# Around a Strand Phenylalanine: A Minibinder for a STAS-Family Protein

A phenylalanine on a β-strand dominates this site, touched by side chains from two helices of the starting binder. Around it lie other nonpolar side chains, exposed strand backbone, and a scatter of charged residues.

The target is a putative STAS superfamily protein from *Borrelia duttonii*; the sequence may be one domain of it.

Target sequence: MEKDTFQSNVFYMCKGDSIFIKLINRFTALYSVNFKTFIKNTFINNNDKINNLYIDLSETQYLDSTFMGVFLYIDNKSNEHKKNFKIINSSKEALQNLRSLGLEKIIKNRK

The binder is a 92-residue minibinder.

Starting binder sequence: SEDELVERLLEKLLEYVENAPEEELKGMGFQSKEIAEERKEQIRKKVRSMIRYRRRKGLESVEELLNKSPKEVAESFAEYIFGDAIKAVEEN

In silico complex, binder last:
């Protein structure tokens, strides 16, 4: 049986002082704690080495509202630690949901 | 066959993962040896999509990629996974 864990649906790399994360397929409340812990360890608590986080949603098929709530957590923590957080390649539907959460400032998409 | 090319490229990527320092693996999108093993099936799927992408775009052949070092294959794989995202950030 193939493992279906948070790590198996995520690709990430460091380039310079930036972390790029690509989320693949579906992300829901099931993965919210794992995602928050992952970001806390790789981005928030990595003080002097990493200053930018970019989450690429180009291959993300579905995000529920609980998982999107982790983006609010990241935004709050990145502002607290004076780090940069952006979401790139979001769909029109995801963009509407992010705006309803007050997160339009972290979006780097075309108009 | 495509299946054979997928397995040969995957074998090269795993050779790189086995031998590279963990700091270098993070820079190439593998995080650690243990995590790469857990993601092996997802990595295989991405290798197949990369082969199909390169054929559609007329890029250098997969056979030429197989002649490169494990590290060079890993660099090509990382560029396939993240190149568009990096470019989008740099263009804005």
């Amino acid at each position: 049986m193939e493992k279906d864990t948070f790590q198996s649906n995520v690709f990430y790399m460091c380039k310079g002082d930036s972390i790029f994360i690509k989320l693949i397929n579906r992300f829901t409340a099931l993965y919210s704690v794992n995602f928050k812990t992952f970001i806390k360890n790789t981005f928030i608590n990595n003080n002097d080495k990493i200053n930018n986080l970019y989450i690429d949603l180009s291959e993300t098929q579905y995000l529920d509202s609980t998982f999107m709530g982790v983006f609010l957590y990241i935004d709050n923590k990145s502002n607290e630690h004076k780090k940069n957080f952006k979401i790139i390649n979001s769909s029109k539907e995801a963009l509407q949901n992010l705006r309803s959460l007050g997160l339009e400032k972290i979006i780097k998409n075309r108009k | 066959s495509e299946d054979e090319l997928v397995e040969r490229l995957l074998e090269k990527l795993l050779e790189y993962v086995e031998n590279a320092p963990e700091e270098e693996l993070k820079g190439m999108g593998f995080q650690s040896k243990e995590i790469a093993e857990e993601r092996k099936e997802q990595i295989r799927k991405k290798v197949r999509s990369m082969i199909r992408y390169r054929r559609r775009k007329g890029l250098e052949s997969v056979e030429e990629l197989l002649n490169k070092s494990p590290k060079e294959v890993a660099e090509s794989f990382a560029e396939y996974i993240f190149g568009d995202a990096i470019k989008a950030v740099e263009e804005n």

The phenylalanine is the target's F11. Binder residues R39, Q42, I43 and K46 on helix 3 meet it, as do F77, I81 and F82 on helix 5. Helix 5 also reaches the target's F20, while binder K26, on helix 2, shares a backbone-backbone hydrogen bond with target C14. Binder K46 forms a salt bridge with target E59.

Structures and outcomes alike are computed: the effects on binding are predictions, made by scoring modelled interfaces, and none is a measurement.

Each variant below is built on the current lead, the best design so far, and compared with it.

## G29W/K46L

G29 sits in the loop after helix 2, lightly touching target F11, Y12 and M13. K46, on helix 3, lies against F11 and I24 and pairs with E59. The variant replaces them with tryptophan and leucine.

Predicted affinity decreases, and the lead stays as it was. W29 now contacts F11 and forms a backbone-backbone hydrogen bond with Y12, but L46 keeps only F11. The K26–C14 backbone bond also disappears. Leucine has no charge to offer E59, which may contribute; the two mutations cannot be separated.

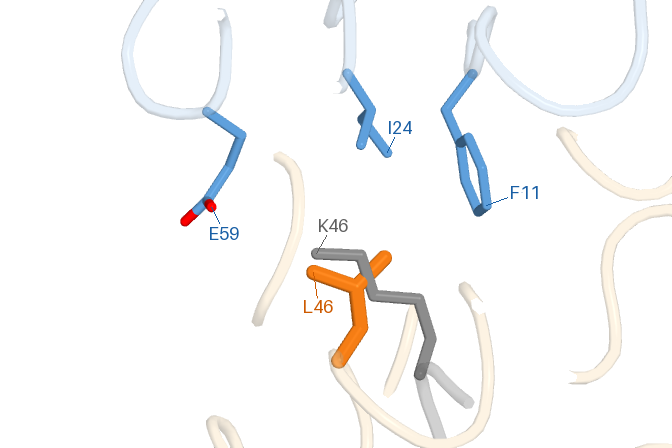
Binder mutation K46L beside target F11, I24 and E59, with the old side chain in gray, the new one in orange and the target's residues in blue. Each close-up shows one of several predicted models, with close polar atoms joined by dashes; only those that persist from model to model count as bonds in the text.

## G29A/A88Q

The same loop glycine becomes alanine, while A88, on helix 5 and without a lasting contact to the target, becomes glutamine.

The calculation favors this variant, and both mutations enter the current lead. Q88 hydrogen-bonds to target N89 and R110 and lies against R110; A29 only grazes Y12. Elsewhere, Q42 gains a hydrogen bond to N9 and F82 extends to I21 and K22, although the K26–C14 bond is lost. A longer, polar side chain at 88 plausibly helps, but the pair was tested together.

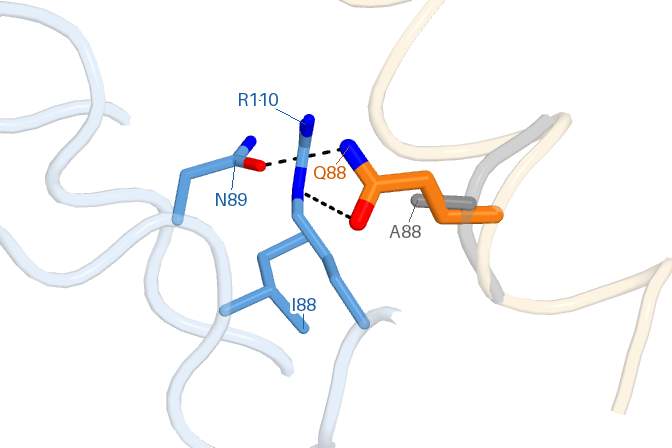
Binder mutation A88Q beside target I88, N89 and R110.

## F30R/Q42M/F82E

In the loop, F30 contacts target F6, Q7 and F38. Q42, on helix 3, hydrogen-bonds to N9 and touches F11. F82, on helix 5, covers F11, Y12, M13, F20, I21 and K22. They become arginine, methionine and glutamate.

This is expected to be a far weaker binder, and the lead is retained. The model cannot place the variant reliably, so there are no new contacts to interpret. A negative charge among so many nonpolar side chains is a likely problem, though the blame cannot be divided among the three mutations.

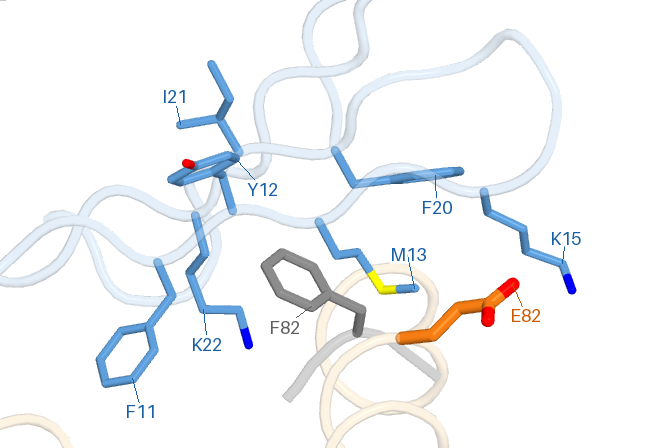
Binder mutation F82E, with the variant laid onto the earlier design's pose, beside target F11, Y12, M13, K15, F20, I21 and K22.

## F30W/A85N

F30 makes the loop contacts just described; A85, on helix 5, rests against target F20. Here they become tryptophan and asparagine.

Predicted affinity is essentially unchanged, so neither mutation is kept. W30 merely brushes Y12. N85 touches F20, D56 and I88 and hydrogen-bonds to D56, but the I81 backbone bond to K22 and the D84–R110 salt bridge are lost. The polar gain at 85 may simply be offset by those losses.

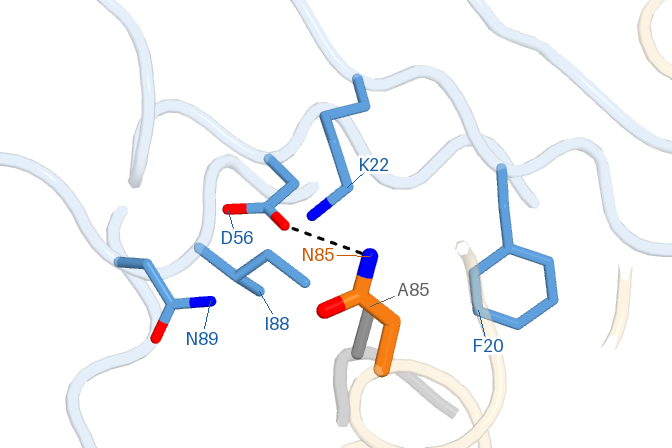
Binder mutation A85N beside target F20, K22, D56, I88 and N89.

## D84N/V89I

Both positions are on helix 5. D84 forms a salt bridge with target R110, and V89 contacts F20 and Y54. The variant neutralizes the first and enlarges the second.

The calculation sees no real difference, and the lead stands. N84 has no lasting partner, while I89 adds K108 to its predecessor's contacts. The K26–C14 backbone bond returns, and Q31 hydrogen-bonds to the backbone of V10. These gains may balance the lost charge pair.

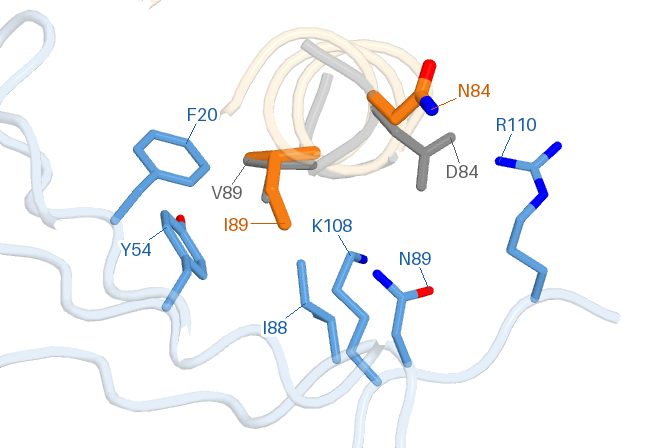
Binder mutations V89I and D84N beside target F20, Y54, I88, N89, K108 and R110.

## M28F/E90L

M28, in the loop, has slight contact with target Y12; E90, near the end of helix 5, has slight contact with K15. Phenylalanine and leucine take their places.

Predicted affinity holds level, and the lead is not replaced. F28 gains only a light touch on M13, and L90 has no lasting contact. With so little interface altered, a flat result is unsurprising.

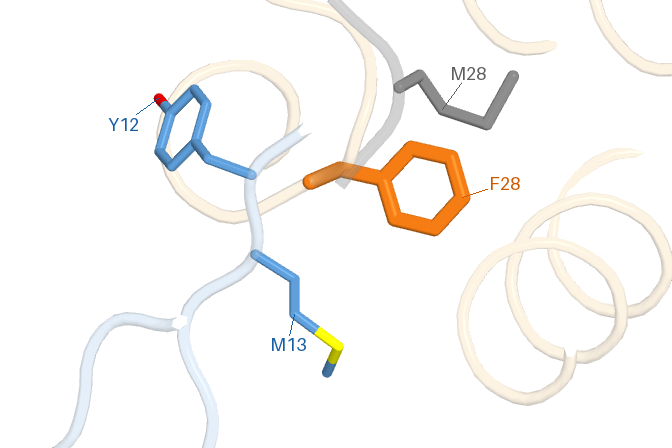
Binder mutation M28F, with the old binder laid onto the new pose, beside target Y12 and M13.

## D3E/I35V/Q88E

D3 on helix 1 and I35 on helix 3 have no lasting target contacts. Q88, on helix 5, hydrogen-bonds to target N89 and R110. The variant lengthens one acid, trims one nonpolar side chain and gives position 88 a negative charge.

The prediction is again level, and the lead remains. V35 now meets Q7, but E88 makes only slight contacts with I88, N89, K108 and R110, and the D84–R110 salt bridge is gone. Despite the nearby positive charges, the model shows no salt bridge from E88.

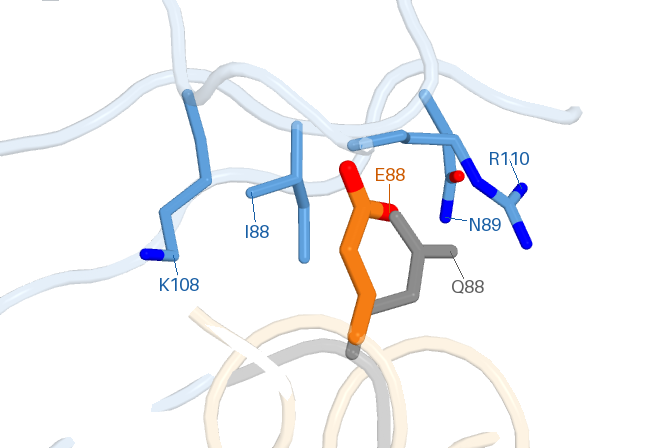
Binder mutation Q88E beside target I88, N89, K108 and R110.

## G27N/R39Q

G27, at the end of helix 2, lightly touches target Y12 and M13. R39, on helix 3, hydrogen-bonds through its side chain to the backbone of Q7, S8 and V10 and lies against S8 and F11. They become asparagine and glutamine.

This variant is expected to be a stronger binder, and both mutations join the lead. Yet Q39 retains only its contact with S8, and N27 touches M13 and C14 lightly. Q31 gains a hydrogen bond to the backbone of V10. That one bond hardly accounts for the improvement, so the contacts leave it largely unexplained.

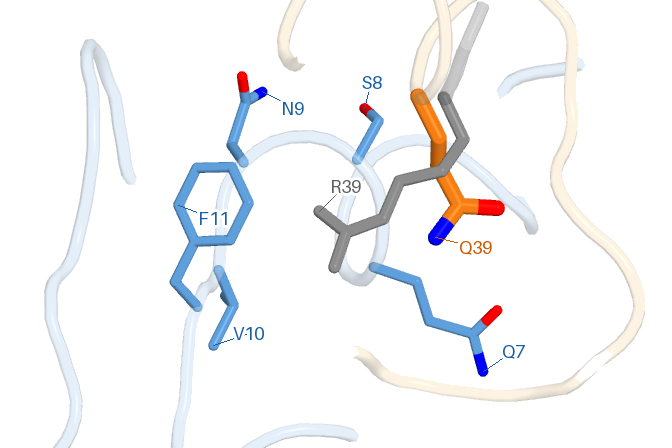
Binder mutation R39Q beside target Q7, S8, N9, V10 and F11.

## K46I/D84N

K46, on helix 3, touches target F11 and pairs with E59. D84, on helix 5, now has only slight contact with N89. Isoleucine and asparagine replace them.

No meaningful change is predicted, and the lead is kept. I46 preserves the F11 contact without the salt bridge, while N84 finds no lasting partner. The K26–C14 backbone bond appears, but the backbone bond between A29 and Y12 is lost. Nonpolar contact at 46 may partly make up for the missing charge pair.

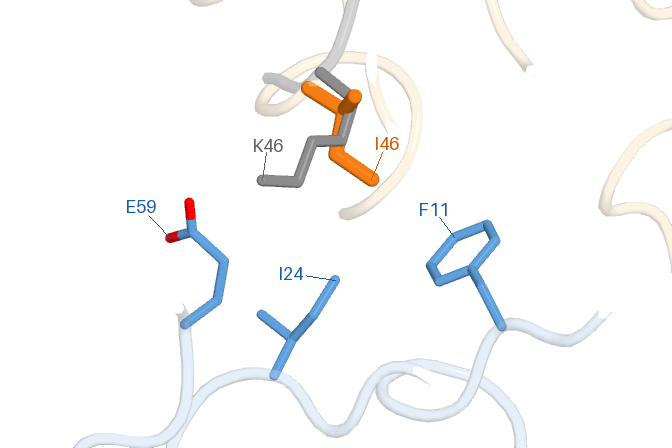
Binder mutation K46I beside target F11, I24 and E59.

## Q39T/F82L

Q39, on helix 3, lies against target S8; F82, on helix 5, still spans F11, Y12, M13, F20, I21 and K22. The variant shortens the first and removes the aromatic ring from the second.

The mutations are expected to reduce affinity, and the lead is unchanged. T39 makes only slight contacts with Q7 and N9. L82 loses F11 and I21, while Q31 loses its bond to the V10 backbone. A new E90–K15 salt bridge does not compensate. Leucine's smaller surface plausibly matters, but threonine may share the cost.

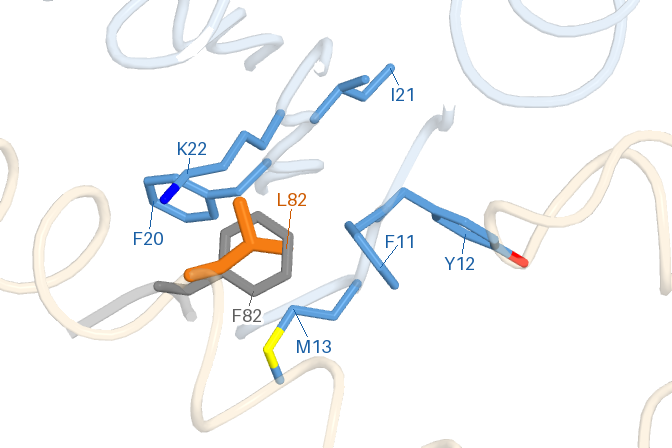
Binder mutation F82L beside target F11, Y12, M13, F20, I21 and K22.

## A29M/F82K

A29, in the loop, shares a backbone-backbone hydrogen bond with target Y12. F82 has the same broad contacts as before. Methionine and lysine are introduced.

Predicted affinity drops sharply, leaving the lead in place. The model again gives no dependable placement, so the new contacts are unknown. A positive charge at 82 probably suits the nonpolar surroundings poorly, though the larger residue at 29 may also contribute.

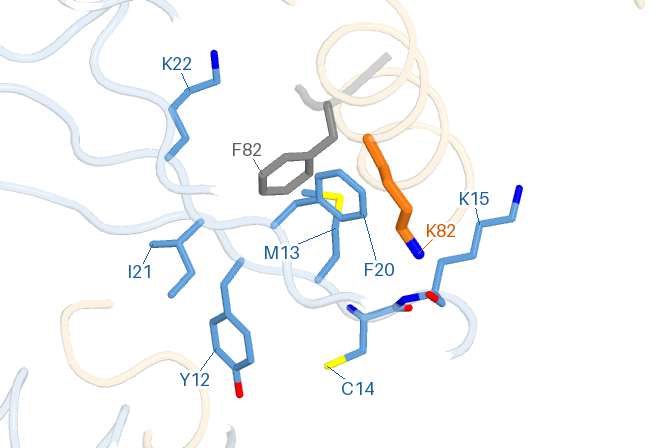
Binder mutation F82K beside target Y12, M13, C14, K15, F20, I21 and K22.

## Q31P/K46Q

Q31, in the loop, contacts target Y12 and hydrogen-bonds to the backbone of V10. K46, on helix 3, contacts F11 and pairs with E59. They become proline and glutamine.

The calculation favors the variant, which becomes the current lead with both mutations. P31 keeps Y12 but loses the V10 bond. Q46 touches F11 and I24 without the salt bridge. Meanwhile, Q39 gains hydrogen bonds to the backbone of Q7 and V10, and the K26–C14 backbone bond returns. These polar gains plausibly outweigh the losses, although neither mutation can claim them alone.

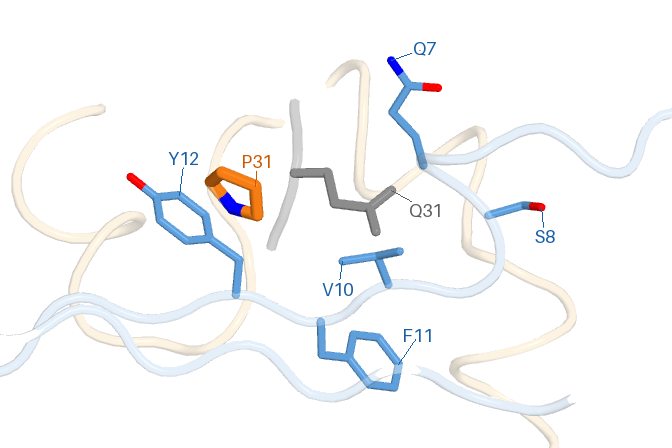
Binder mutation Q31P beside target Q7, S8, V10, F11 and Y12.

## P31A/Q39I/E90D

P31 touches target Y12. Q39, on helix 3, hydrogen-bonds to the backbone of Q7 and V10 and contacts S8 and F11. E90, on helix 5, has slight contact with K15. The replacements are alanine, isoleucine and aspartate.

A large loss of affinity is predicted, and none of the three is adopted. A31 still meets Y12, I39 keeps only F11, and D90 has no lasting contact. Q42 also loses its bond to N9. Isoleucine's side chain cannot hydrogen-bond to the strand backbone, a likely part of the loss.

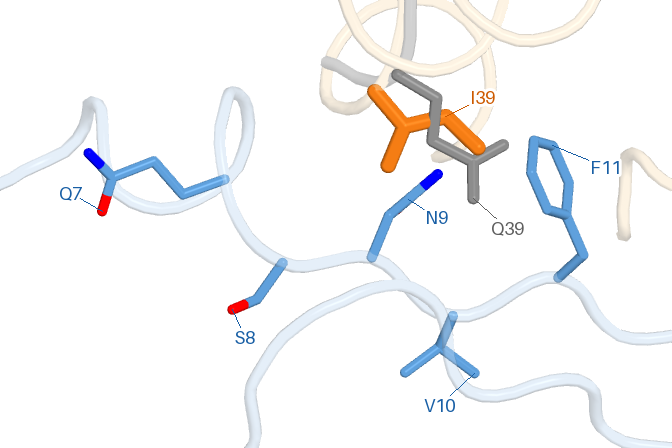
Binder mutation Q39I beside target Q7, S8, N9, V10 and F11.

## I43M/I86L

I43, on helix 3, contacts target F11; I86, on helix 5, contacts M13, K15 and F20. Both are exchanged for other nonpolar residues.

The calculation strongly disfavors this variant, so the lead persists. L86 retains all three contacts, but M43 only grazes F11. P31 loses Y12, and Q39 loses its bonds to the backbone of Q7 and V10. Similar polarity evidently does not guarantee an equivalent fit, but which mutation causes the wider losses is unclear.

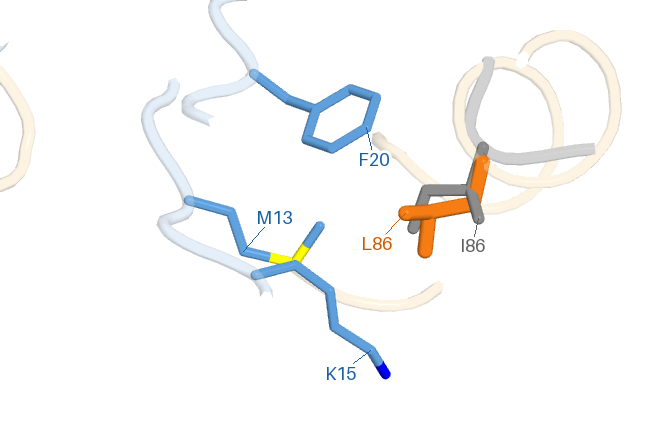
Binder mutation I86L beside target M13, K15 and F20.

## N27V/E38Y/A85I

N27, on helix 2, lightly touches target M13 and C14. E38, on helix 3, is similarly light on T5, Q7 and S8. A85, on helix 5, rests against F20. Valine, tyrosine and isoleucine replace them.

This is expected to be a much weaker binder, and it is set aside. Y38 does gain contact with Q7, and I85 reaches F20, D56 and I88. However, P31 loses Y12, and Q39 loses both its bond to the Q7 backbone and its contact with S8. The added bulk may disturb neighboring contacts, but the culprit is not isolated.

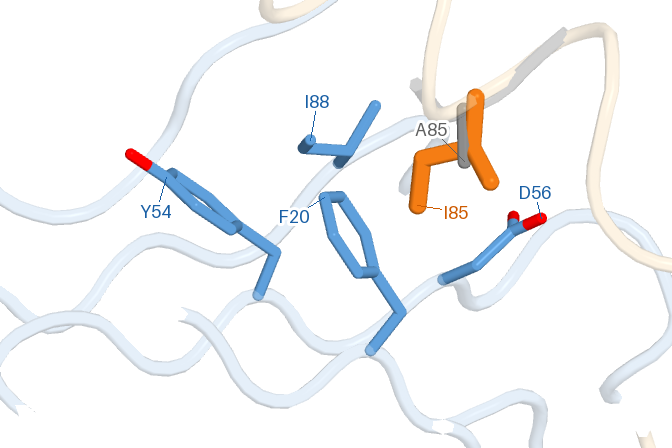
Binder mutation A85I beside target F20, Y54, D56 and I88.

## A29L/E90K

A29, in the loop, lightly touches target F11, Y12 and M13, and E90, on helix 5, lightly touches K15. They become leucine and lysine.

Predicted affinity decreases, and the lead does not change. L29 contacts F11 and forms a backbone-backbone bond with Y12, while K90 has no lasting contact. The K26–C14 bond, the P31–Y12 contact and the Q39 bond to the V10 backbone all vanish. Bulk at 29 may gain local contact at its neighbors' expense, though K90 could also contribute.

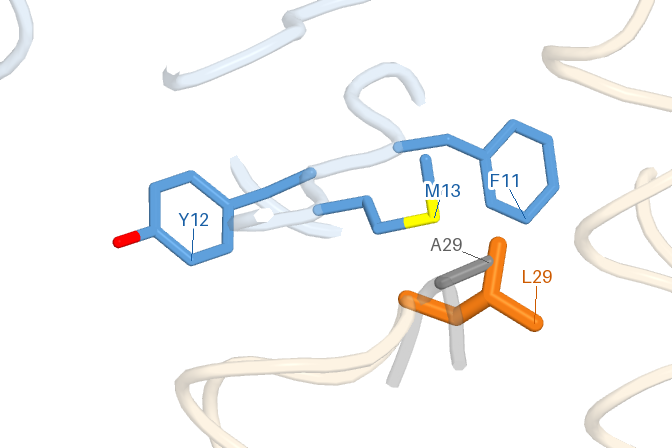
Binder mutation A29L beside target F11, Y12 and M13.

## D3E/K26M/E38M

D3, on helix 1, has no lasting target contact. K26, on helix 2, bonds to target C14 through its backbone. E38, on helix 3, lightly touches T5, Q7 and S8. The variant changes them to glutamate, methionine and methionine.

It is expected to enhance affinity, and all three mutations enter the lead. M26 keeps the backbone bond, which does not depend on the lysine side chain. M38 contacts Q7 and forms a hydrogen bond to S8 through its own backbone. The nonpolar side chain at 38 plausibly helps, but its share is not isolated.

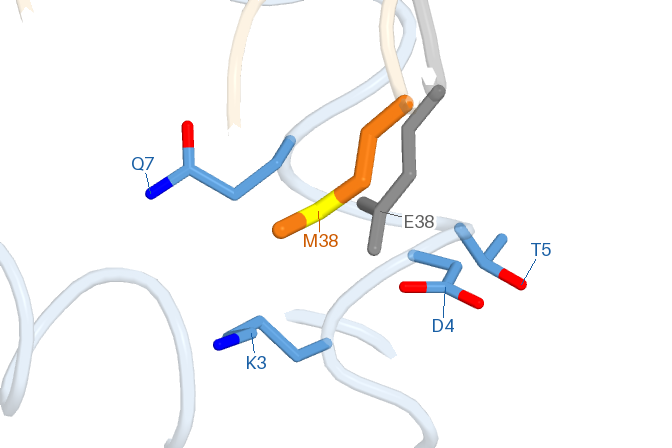
Binder mutation E38M beside target K3, D4, T5 and Q7.

## S1G/L59F

S1, at the start of the chain, and L59, in a loop, have no lasting contact with the target. They become glycine and phenylalanine.

The prediction falls steeply, and the lead holds. Neither new residue touches the target, yet the M38 backbone bond to S8 and the Q42 bond to N9 are lost. Those losses are real in the model, but how such distant mutations cause them is not explained by the contacts.

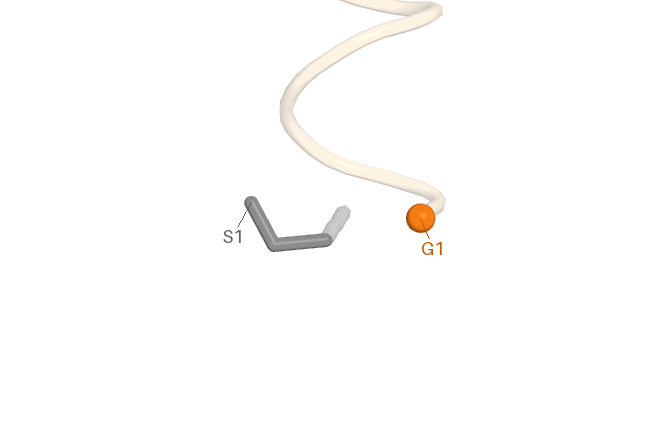
Binder mutation S1G, with no target residue close enough to be drawn.

## K68M/S76F

K68, in a loop, and S76, on helix 5, also lack lasting target contacts. The variant introduces methionine and phenylalanine.

Predicted affinity stays about the same, and neither mutation is carried forward. Both new side chains remain clear of the target, consistent with the flat result.

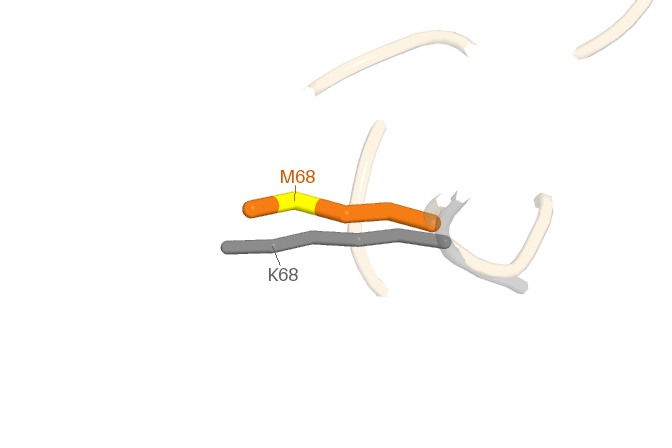
Binder mutation K68M, with no target residue close enough to be drawn.

## The final design

The best design is therefore the lead established by D3E/K26M/E38M, which also carries G27N, G29A, Q31P, R39Q, K46Q and A88Q. It is predicted to bind far better than the starting design.

Final binder sequence: SEEELVERLLEKLLEYVENAPEEELMNMAFPSKEIAEMQKEQIRKQVRSMIRYRRRKGLESVEELLNKSPKEVAESFAEYIFGDAIKQVEEN

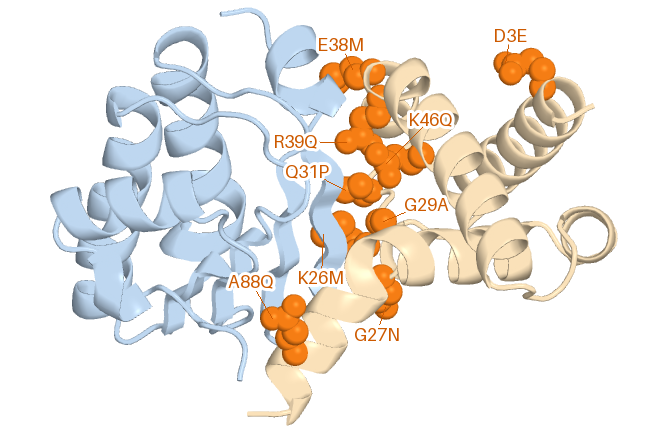
The whole final complex, with the target in pale blue, the binder in pale orange and side chains that differ from the start shown as orange spheres.

## What this target wants from a binder

The predictions favor a nonpolar core around target F11 and F20, bordered by polar side chains. Position 82 is the clearest case: phenylalanine spans both aromatics, and variants carrying glutamate, lysine or leucine there all fare worse, though always with other mutations. Isoleucines at 43 and 86 also merit keeping, since replacing both is costly.

Along the strand backbone, position 39 favors glutamine. Its side chain bonds to the backbone of Q7 and V10 in the final model, while variants with threonine or isoleucine lose ground. Position 42 also suits glutamine, which reaches N9 and F11. At 26, the useful bond to C14 comes from the binder's backbone, leaving room to change the side chain.

Near E59, glutamine at 46 combines contact with F11 and a hydrogen bond to the acid in the final model. Leucine and isoleucine there bring no predicted gain. Glutamine at 88 suits the polar edge near N89; glutamate is no improvement.

Small or compact residues look safest in the loop: alanine at 29 and proline at 31. Every variant with a large residue at 29 scores worse, but never in isolation. At 38, methionine is favored in company, whereas tyrosine appears in a losing combination. Alanine at 85 is a sound default; asparagine is tolerated, and isoleucine is suspect.

Above all, the predictions advise against charge at position 82, against trading away the polar side chain at 39, and against counting a new contact as a gain before checking what its neighbors have lost.